# A minibinder for a Bacillota Nudix hydrolase domain-containing protein

Target sequence: MQRVDVVYALIYDSEKDKILMVHNVEQNVWSLPGGAVEKGETLEQALVREVKEETGLNAVTGGLVAINEKFFEKQGNHALLFTFQANVVTGKLGAEDEGEISAIEWVDRKIANERFPFYDGGFEPLLEVAIPYKFQPETK

Starting minibinder: MKFKKAIEVDLEDKTSVLVDEDDNEYEVTAEEIIDRGYNFYEVTVEVEGVEYLLLQVVFEEDGKSFAVVRNVQRLN

Computed backbone of the complex, before any changes:
Amino acid sequence: MQRVDVVYALIYDSEKDKILMVHNVEQNVWSLPGGAVEKGETLEQALVREVKEETGLNAVTGGLVAINEKFFEKQGNHALLFTFQANVVTGKLGAEDEGEISAIEWVDRKIANERFPFYDGGFEPLLEVAIPYKFQPETK
Amino acid sequence: MKFKKAIEVDLEDKTSVLVDEDDNEYEVTAEEIIDRGYNFYEVTVEVEGVEYLLLQVVFEEDGKSFAVVRNVQRLN
Repeated sequence: MQRVDVVYALIYDSEKDKILMVHNVEQNVWSLPGGAVEKGETLEQALVREVKEETGLNAVTGGLVAINEKFFEKQGNHALLFTFQANVVTGKLGAEDEGEISAIEWVDRKIANERFPFYDGGFEPLLEVAIPYKFQPETK
Repeated sequence: MKFKKAIEVDLEDKTSVLVDEDDNEYEVTAEEIIDRGYNFYEVTVEVEGVEYLLLQVVFEEDGKSFAVVRNVQRLN
């Protein structure tokens, strides 16, 4: 099996209690913004790239809030899926990859859980905990 | 000292204005910049005699470049 790393961005508006979700056209599914980590990327680089491509927003990672693991045996993939808090820095909503993303919506927790029933206990636990993430460059 | 952002980022001239957590500003010229791709840069700077390794995630808005700064390590 080939290892595949995936990142998801939990972009949460705490004032309105809303989570940002995207709709993938080809798969016809809603999810958090995110996707596969490409060769040579760190997890944060992948998250920044995917959020920009799928939502138009410039964001950076906050803490790590969930790790999921899945074997896709038919495809031969062993996936680790990392969900991060994502902190929006700038930008306006609008998918740069409109052929792939058909909708971007702020939704409440109930709708988020219905659309993306991925996390044990739903999205609520992810809003209450985070652990540090740090990229460690090599130093001399 | 910890920095939260950089404004007026000029990667060609290696200049920027670092902003610390108390909003103090420091005009700097980087000693070294390593391009990590995807607008991420490893930046070595000296501020008030102290050498820092920073990771800068560079964005552009209205033709002006700025960065979110990750404080990686004090080097001296």

All structures and effects on binding described here are computational predictions, not measurements.

## Contacts with the target's Pro137 and Thr90

The first step changes binder Glu42 to Tyr, and predicted affinity is lower. The glutamate, on strand 5, rests against Pro137 in the target's C-terminal loop. With tyrosine the complex cannot be modelled reliably, which may mean that a rigid ring fits here less well than a flexible chain.

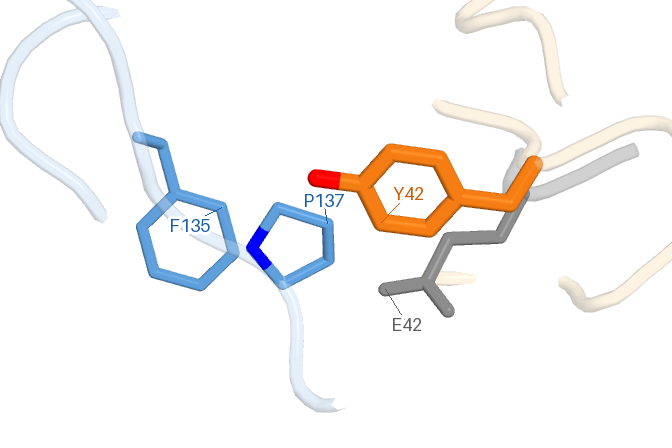
Binder Glu42 to Tyr near the target's Phe135 and Pro137, with the old side chain gray, the new one orange and target residues blue. In every panel, a dashed line is a polar contact in that particular model; the description keeps to bonds found in a majority of the models.

Changing binder Glu61 to His is expected to reduce affinity. From strand 6, the glutamate hydrogen-bonds to the target's Thr90. The histidine variant has no dependable binding geometry, perhaps because the shorter side chain cannot reproduce that bond.

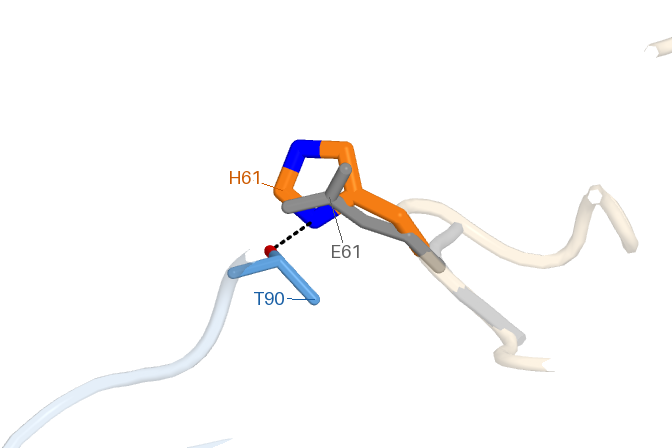
Binder Glu61 to His, with the target's Thr90.

The next step pairs binder Tyr38 to Phe with Glu61 to Asn, and predicted affinity falls. The phenylalanine keeps the tyrosine's contacts with the target's Glu41 and Gln45, whereas the asparagine only grazes the target's Thr90. The lost hydrogen bond is a plausible cause, though the two substitutions cannot be separated.

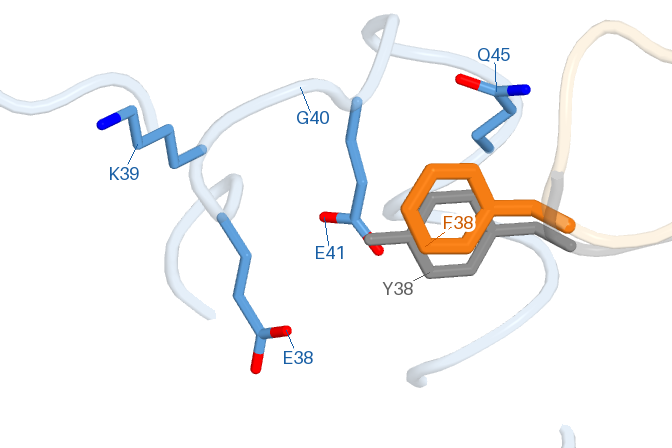
Binder Tyr38 to Phe, with the target's Glu38, Glu41 and Gln45.

With binder Glu42 changed to Ile, predicted affinity is much lower. The position of the binder becomes uncertain, so no new contact can be assigned. A branched hydrocarbon is evidently no better a partner for the target's Pro137 than tyrosine, and the starting sequence remains the working design.

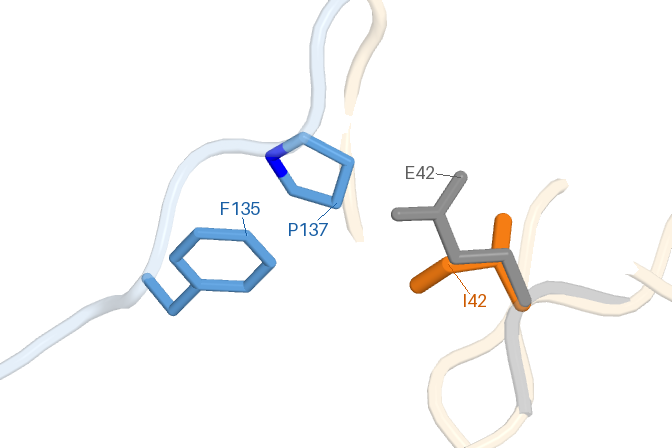
Binder Glu42 to Ile, overlaid on the earlier design's pose, with the target's Phe135 and Pro137.

## Strand 4 and the neighbouring sheet

Binder Arg36 to Asp is expected to enhance affinity greatly. Both residues hydrogen-bond through their backbone to the target's Gln45, and the aspartate gives up the arginine's contact with the target's Phe135. The contacts therefore do not explain the gain; a shorter side chain or the reversed charge may suit this spot. Asp36 enters the working design.

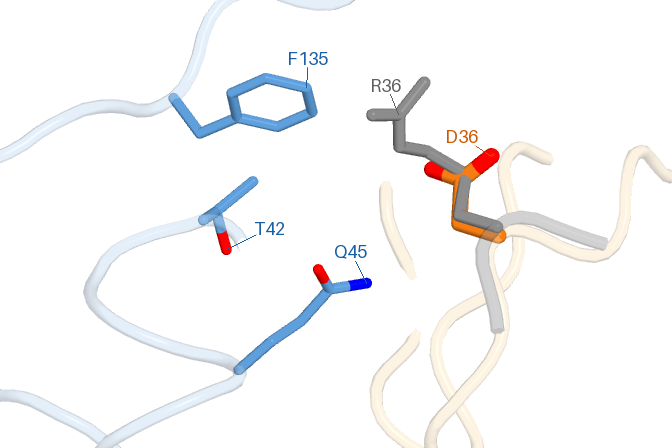
Binder Arg36 to Asp, with the target's Thr42, Gln45 and Phe135.

Combining binder Glu32 to Val with Val68 to Ala lowers predicted affinity sharply. Glu32 has no persistent target contact in the working design, while Val68, on strand 7, lies against the target's Val60 and Val89. The variant cannot be placed with confidence. Alanine may leave this hydrophobic patch poorly covered, but the change at 32 could also contribute.

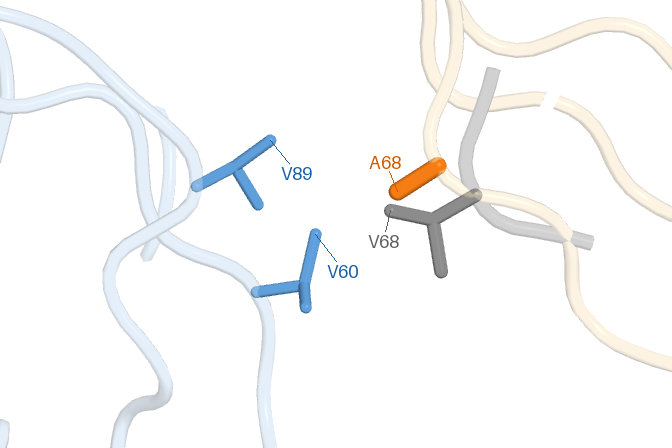
Binder Val68 to Ala, with the target's Val60 and Val89.

Shortening binder Glu42 to Asp is expected to reduce affinity greatly. The aspartate no longer holds the target's Pro137. Binder Phe59 gains a contact with the target's Val48, but binder Val57 and Val68 leave the target's Val60, and binder Val72 loses its backbone hydrogen bond to the target's Lys134. Since the charge is unchanged, the glutamate's length seems to matter.

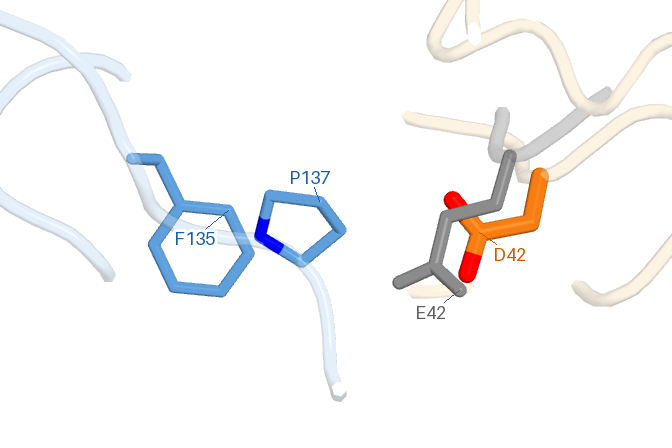
Binder Glu42 to Asp, with the target's Phe135 and Pro137.

Binder Glu32 to Asp together with Phe40 to Ser gives a much lower predicted affinity. The phenylalanine, on strand 5, covers Glu44, Gln45 and Val48 of a target helix, a surface that serine is too small to span. No reliable complex emerges. Losing the ring is the likelier cause, since Glu32 makes no lasting contact here, but neither substitution is tested alone.

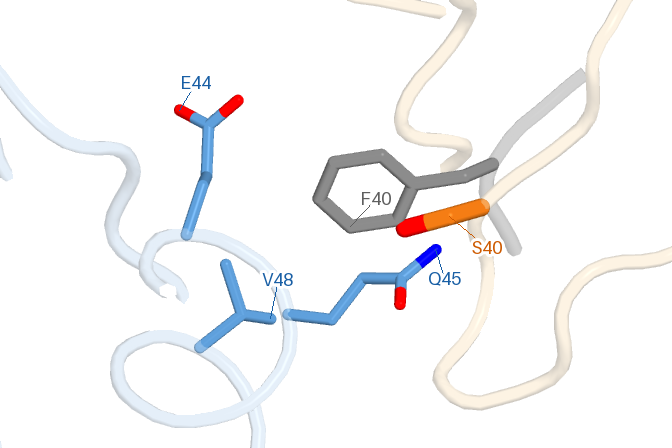
Binder Phe40 to Ser, with the target's Glu44, Gln45 and Val48.

When binder Glu61 becomes Met, predicted affinity is lower. Methionine has comparable reach but is a poor hydrogen-bond acceptor, and it only brushes the target's Thr90. Taken with the histidine and asparagine variants, this suggests that the position needs both length and a good acceptor.

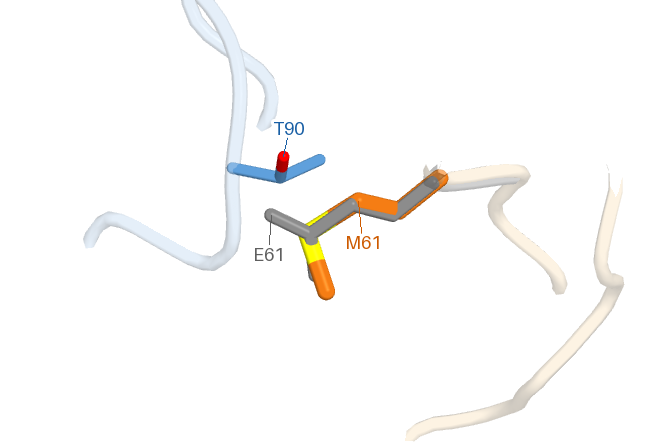
Binder Glu61 to Met, with the target's Thr90.

## Around the target's Gln45 and C-terminal loop

Binder Gly37 to Thr is expected to reduce affinity substantially. The glycine's backbone hydrogen bond to the target's Gln45 disappears, as does that of binder Asp36, and the threonine makes only glancing contact with the target's Gly40 and Gln45. Binder Tyr38 gains a hydrogen bond to the target's Glu41 and a contact with its Arg49, without making up the loss. A side chain at 37 probably prevents the close approach of the backbone.

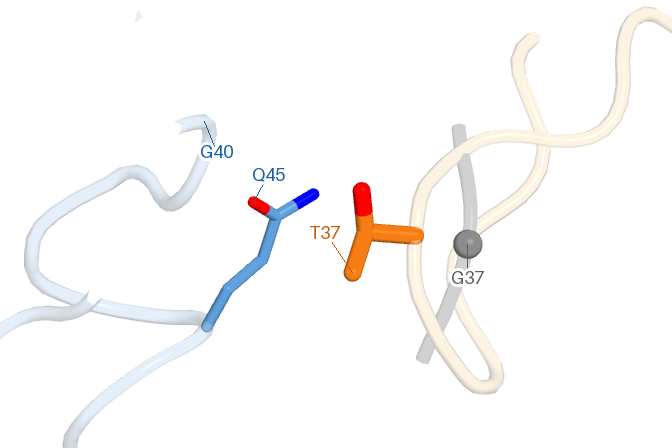
Binder Gly37 to Thr, with the target's Gly40 and Gln45.

Changing binder Gln73 to Tyr lowers predicted affinity. The glutamine, on strand 7, skims the target's Gln136 and Thr139, while the tyrosine settles against its Pro137. Binder Asn71 gains a hydrogen bond to the backbone of the target's Phe135. In exchange, binder Val72 loses the target's Lys134 and Pro137, and binder Val57 loses the target's Val60. The ring seems to rearrange contacts more than add to them.

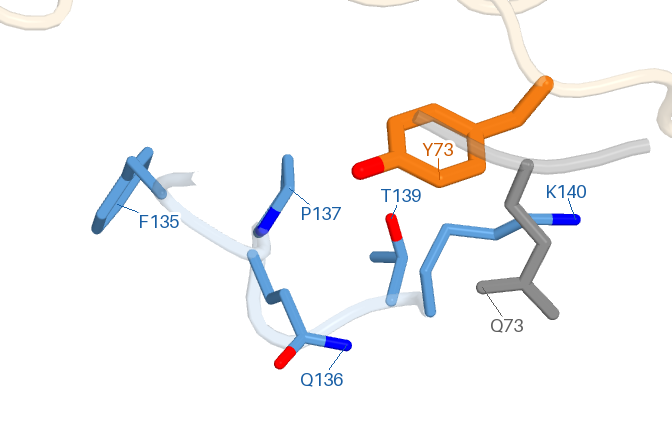
Binder Gln73 to Tyr, with the target's Gln136, Pro137 and Thr139.

For binder Tyr38 to Arg, predicted affinity is higher. This loop residue still lies along the target's Glu41 and Gln45, and now also forms a salt bridge with Glu41. That attraction appears to outweigh the like charge of the target's nearby Arg49. The working design now carries Asp36 and Arg38.

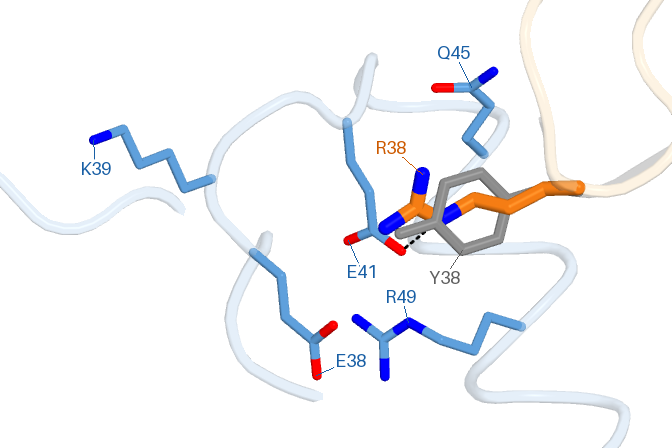
Binder Tyr38 to Arg, with the target's Glu41, Gln45 and Arg49.

Binder Leu55 to Tyr leaves predicted affinity essentially unchanged. The leucine, on strand 6, has only marginal contact with the target's Phe135. The tyrosine lies against both Phe135 and Pro137 and hydrogen-bonds to the target's Gln45, while binder Phe59 picks up the target's Val48. Why these additions bring no benefit is unclear, and Leu55 stays.

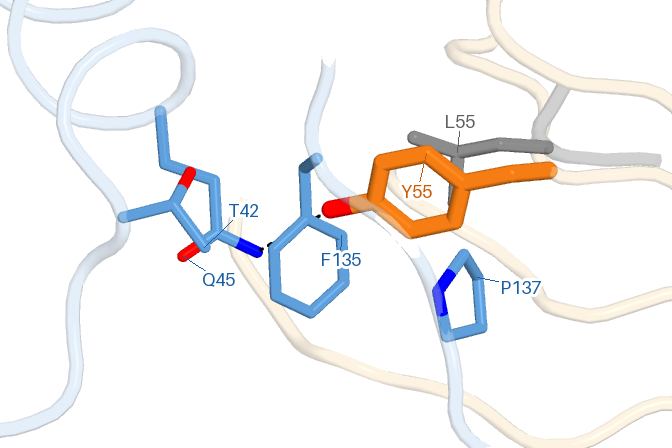
Binder Leu55 to Tyr, with the target's Gln45, Phe135 and Pro137.

Binder Asp36 to Gln is expected to reduce affinity. The backbone hydrogen bond to the target's Gln45 survives. Binder Phe59 gains contact with the target's Val48, and binder Arg70 with its Glu44 and Val60, but binder Glu42 and Val72 both leave the target's Pro137, and Val72 loses its bond to the target's Lys134. Aspartate has now outperformed arginine and glutamine, consistent with a preference for a short or acidic residue.

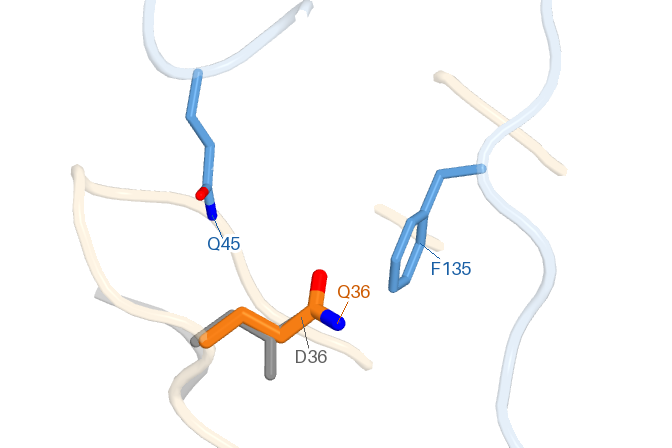
Binder Asp36 to Gln, with the target's Gln45 and Phe135.

## The aromatic side chains of the sheet

A step combining binder Glu32 to Arg with Phe59 to Tyr gives far lower predicted affinity. In the current working design, Glu32 forms a salt bridge with the target's Lys140, which arginine would be expected to repel. Phe59, on strand 6, sits against the target's Asn58, Val60 and Val89. The variant yields no trustworthy pose, and either substitution could be responsible.

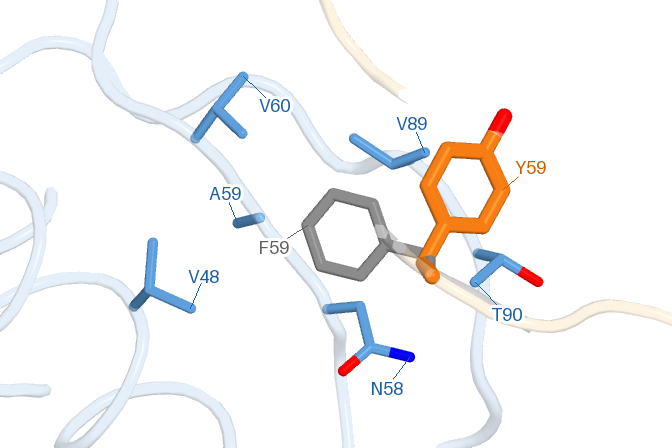
Binder Phe59 to Tyr, overlaid on the earlier design's pose, with the target's Asn58, Val60 and Val89.

Binder Phe59 to Tyr on its own is also expected to reduce affinity greatly. Again the complex cannot be modelled with confidence, so this substitution is damaging even without Arg32. The added hydroxyl may crowd the target's Val60 and Val89, or be buried without a hydrogen-bond partner.

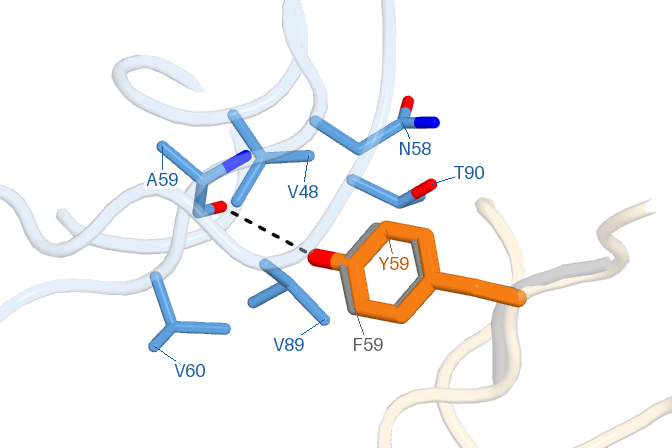
Binder Phe59 to Tyr, with the target's Val48, Asn58, Val60 and Val89.

With binder Ile34 to Tyr and Phe40 to Leu, predicted affinity drops steeply. Position 34, on strand 4, loses its faint contact with the target's Lys140. The leucine keeps the target's Gln45 and reaches its Phe135, but leaves Glu44 and Val48. Binder Asp36 loses its bond to the target's Gln45, and binder Arg38 moves away from the target's Arg49 and hydrogen-bonds to the backbone of its Lys39. Poorer coverage of the helix is a reasonable explanation, though Tyr34 may share the blame.

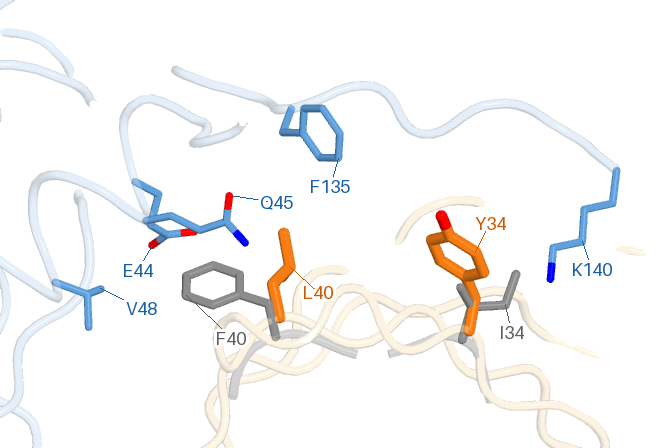
Binder Phe40 to Leu and Ile34 to Tyr, with the target's Glu44, Gln45, Val48, Phe135 and Lys140.

## Beside the target's Pro137

Binder Glu42 to Asp, now made alongside Arg38, is expected to reduce affinity. As before, the aspartate falls short of the target's Pro137. Binder Val72 loses the target's Lys134 and Pro137, and binder Asp36 loses its bond to the target's Gln45. New contacts of binder Arg38, Phe59 and Arg70 with the target's Arg49, Val48 and Glu44, respectively, do not compensate.

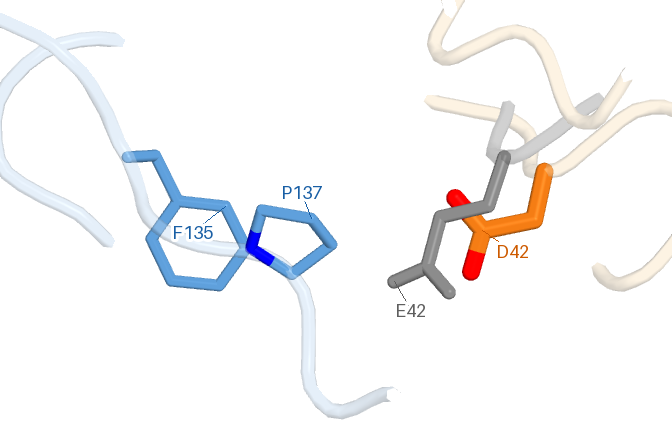
Binder Glu42 to Asp, with the target's Phe135 and Pro137.

Binder Asp13 to Gly together with Gln73 to Leu is expected to enhance affinity. Position 13 lies in a loop and has no lasting target contact before or after. Gln73, which in this working design hydrogen-bonds to the target's Gln136, gives way to a leucine nestled against the target's Pro137 and Thr139. Binder Leu53, Leu55 and Arg38 gain contacts with the target's Pro137, Phe135 and Arg49, respectively, while binder Val72 lets go of the target's Lys134 and Pro137. Leucine may fit this loop better than the bulkier tyrosine, but an indirect effect of Gly13 cannot be excluded. Both substitutions are kept.

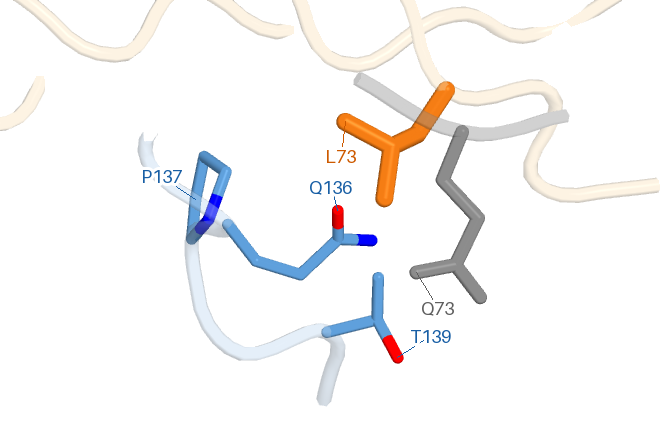
Binder Gln73 to Leu, with the target's Gln136, Pro137 and Thr139.

## The whole interface

The best design carries Asp13 to Gly, Arg36 to Asp, Tyr38 to Arg and Gln73 to Leu. Its interface is modelled with confidence, and its predicted affinity is much higher than that of the starting minibinder.

Final sequence: MKFKKAIEVDLEGKTSVLVDEDDNEYEVTAEEIIDDGRNFYEVTVEVEGVEYLLLQVVFEEDGKSFAVVRNVLRLN

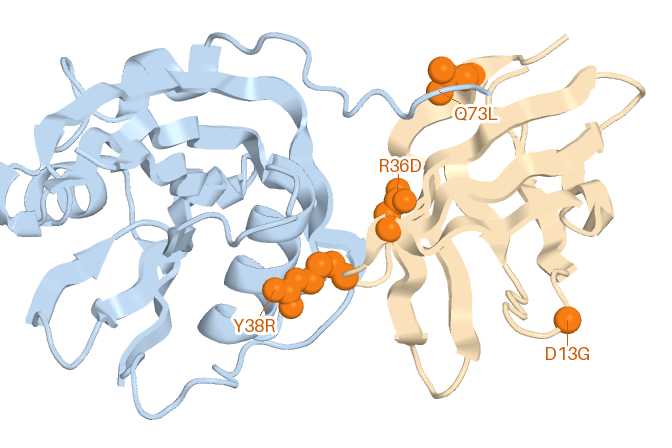
The final complex, with the target pale blue, the binder pale orange and the side chains that differ from the start as orange spheres.

Around the target's Gln45, the predictions favor a close backbone approach, with a short, acidic residue at binder position 36 and glycine at 37. They favor arginine at 38, which in the final model forms salt bridges with the target's Glu38 and Glu41. Binder Phe40 covers the adjoining helix, and both variants that shrink it fare poorly, although each has a second substitution.

At the target's Val60 and Val89, the predictions favor nonpolar side chains, above all binder Phe59, accompanied by the untested Phe66 and by Val68. At the edges of this patch, binder Glu61 supplies a long hydrogen-bond acceptor for the target's Thr90, and binder Arg70, never varied, pairs with the target's Glu44 and hydrogen-bonds to its Thr61. Along the target's Phe135, Pro137 and Thr139, the favored design keeps glutamate at 42 and presents leucines at 53, 55, 73 and 75.

The changes to avoid, on these predictions, are a threonine at 37, a hydroxyl on the ring at 59, a tyrosine at 73, and any of the tested replacements for Glu42 or Glu61. Extra contacts alone, as with Tyr55, do not assure a higher predicted affinity.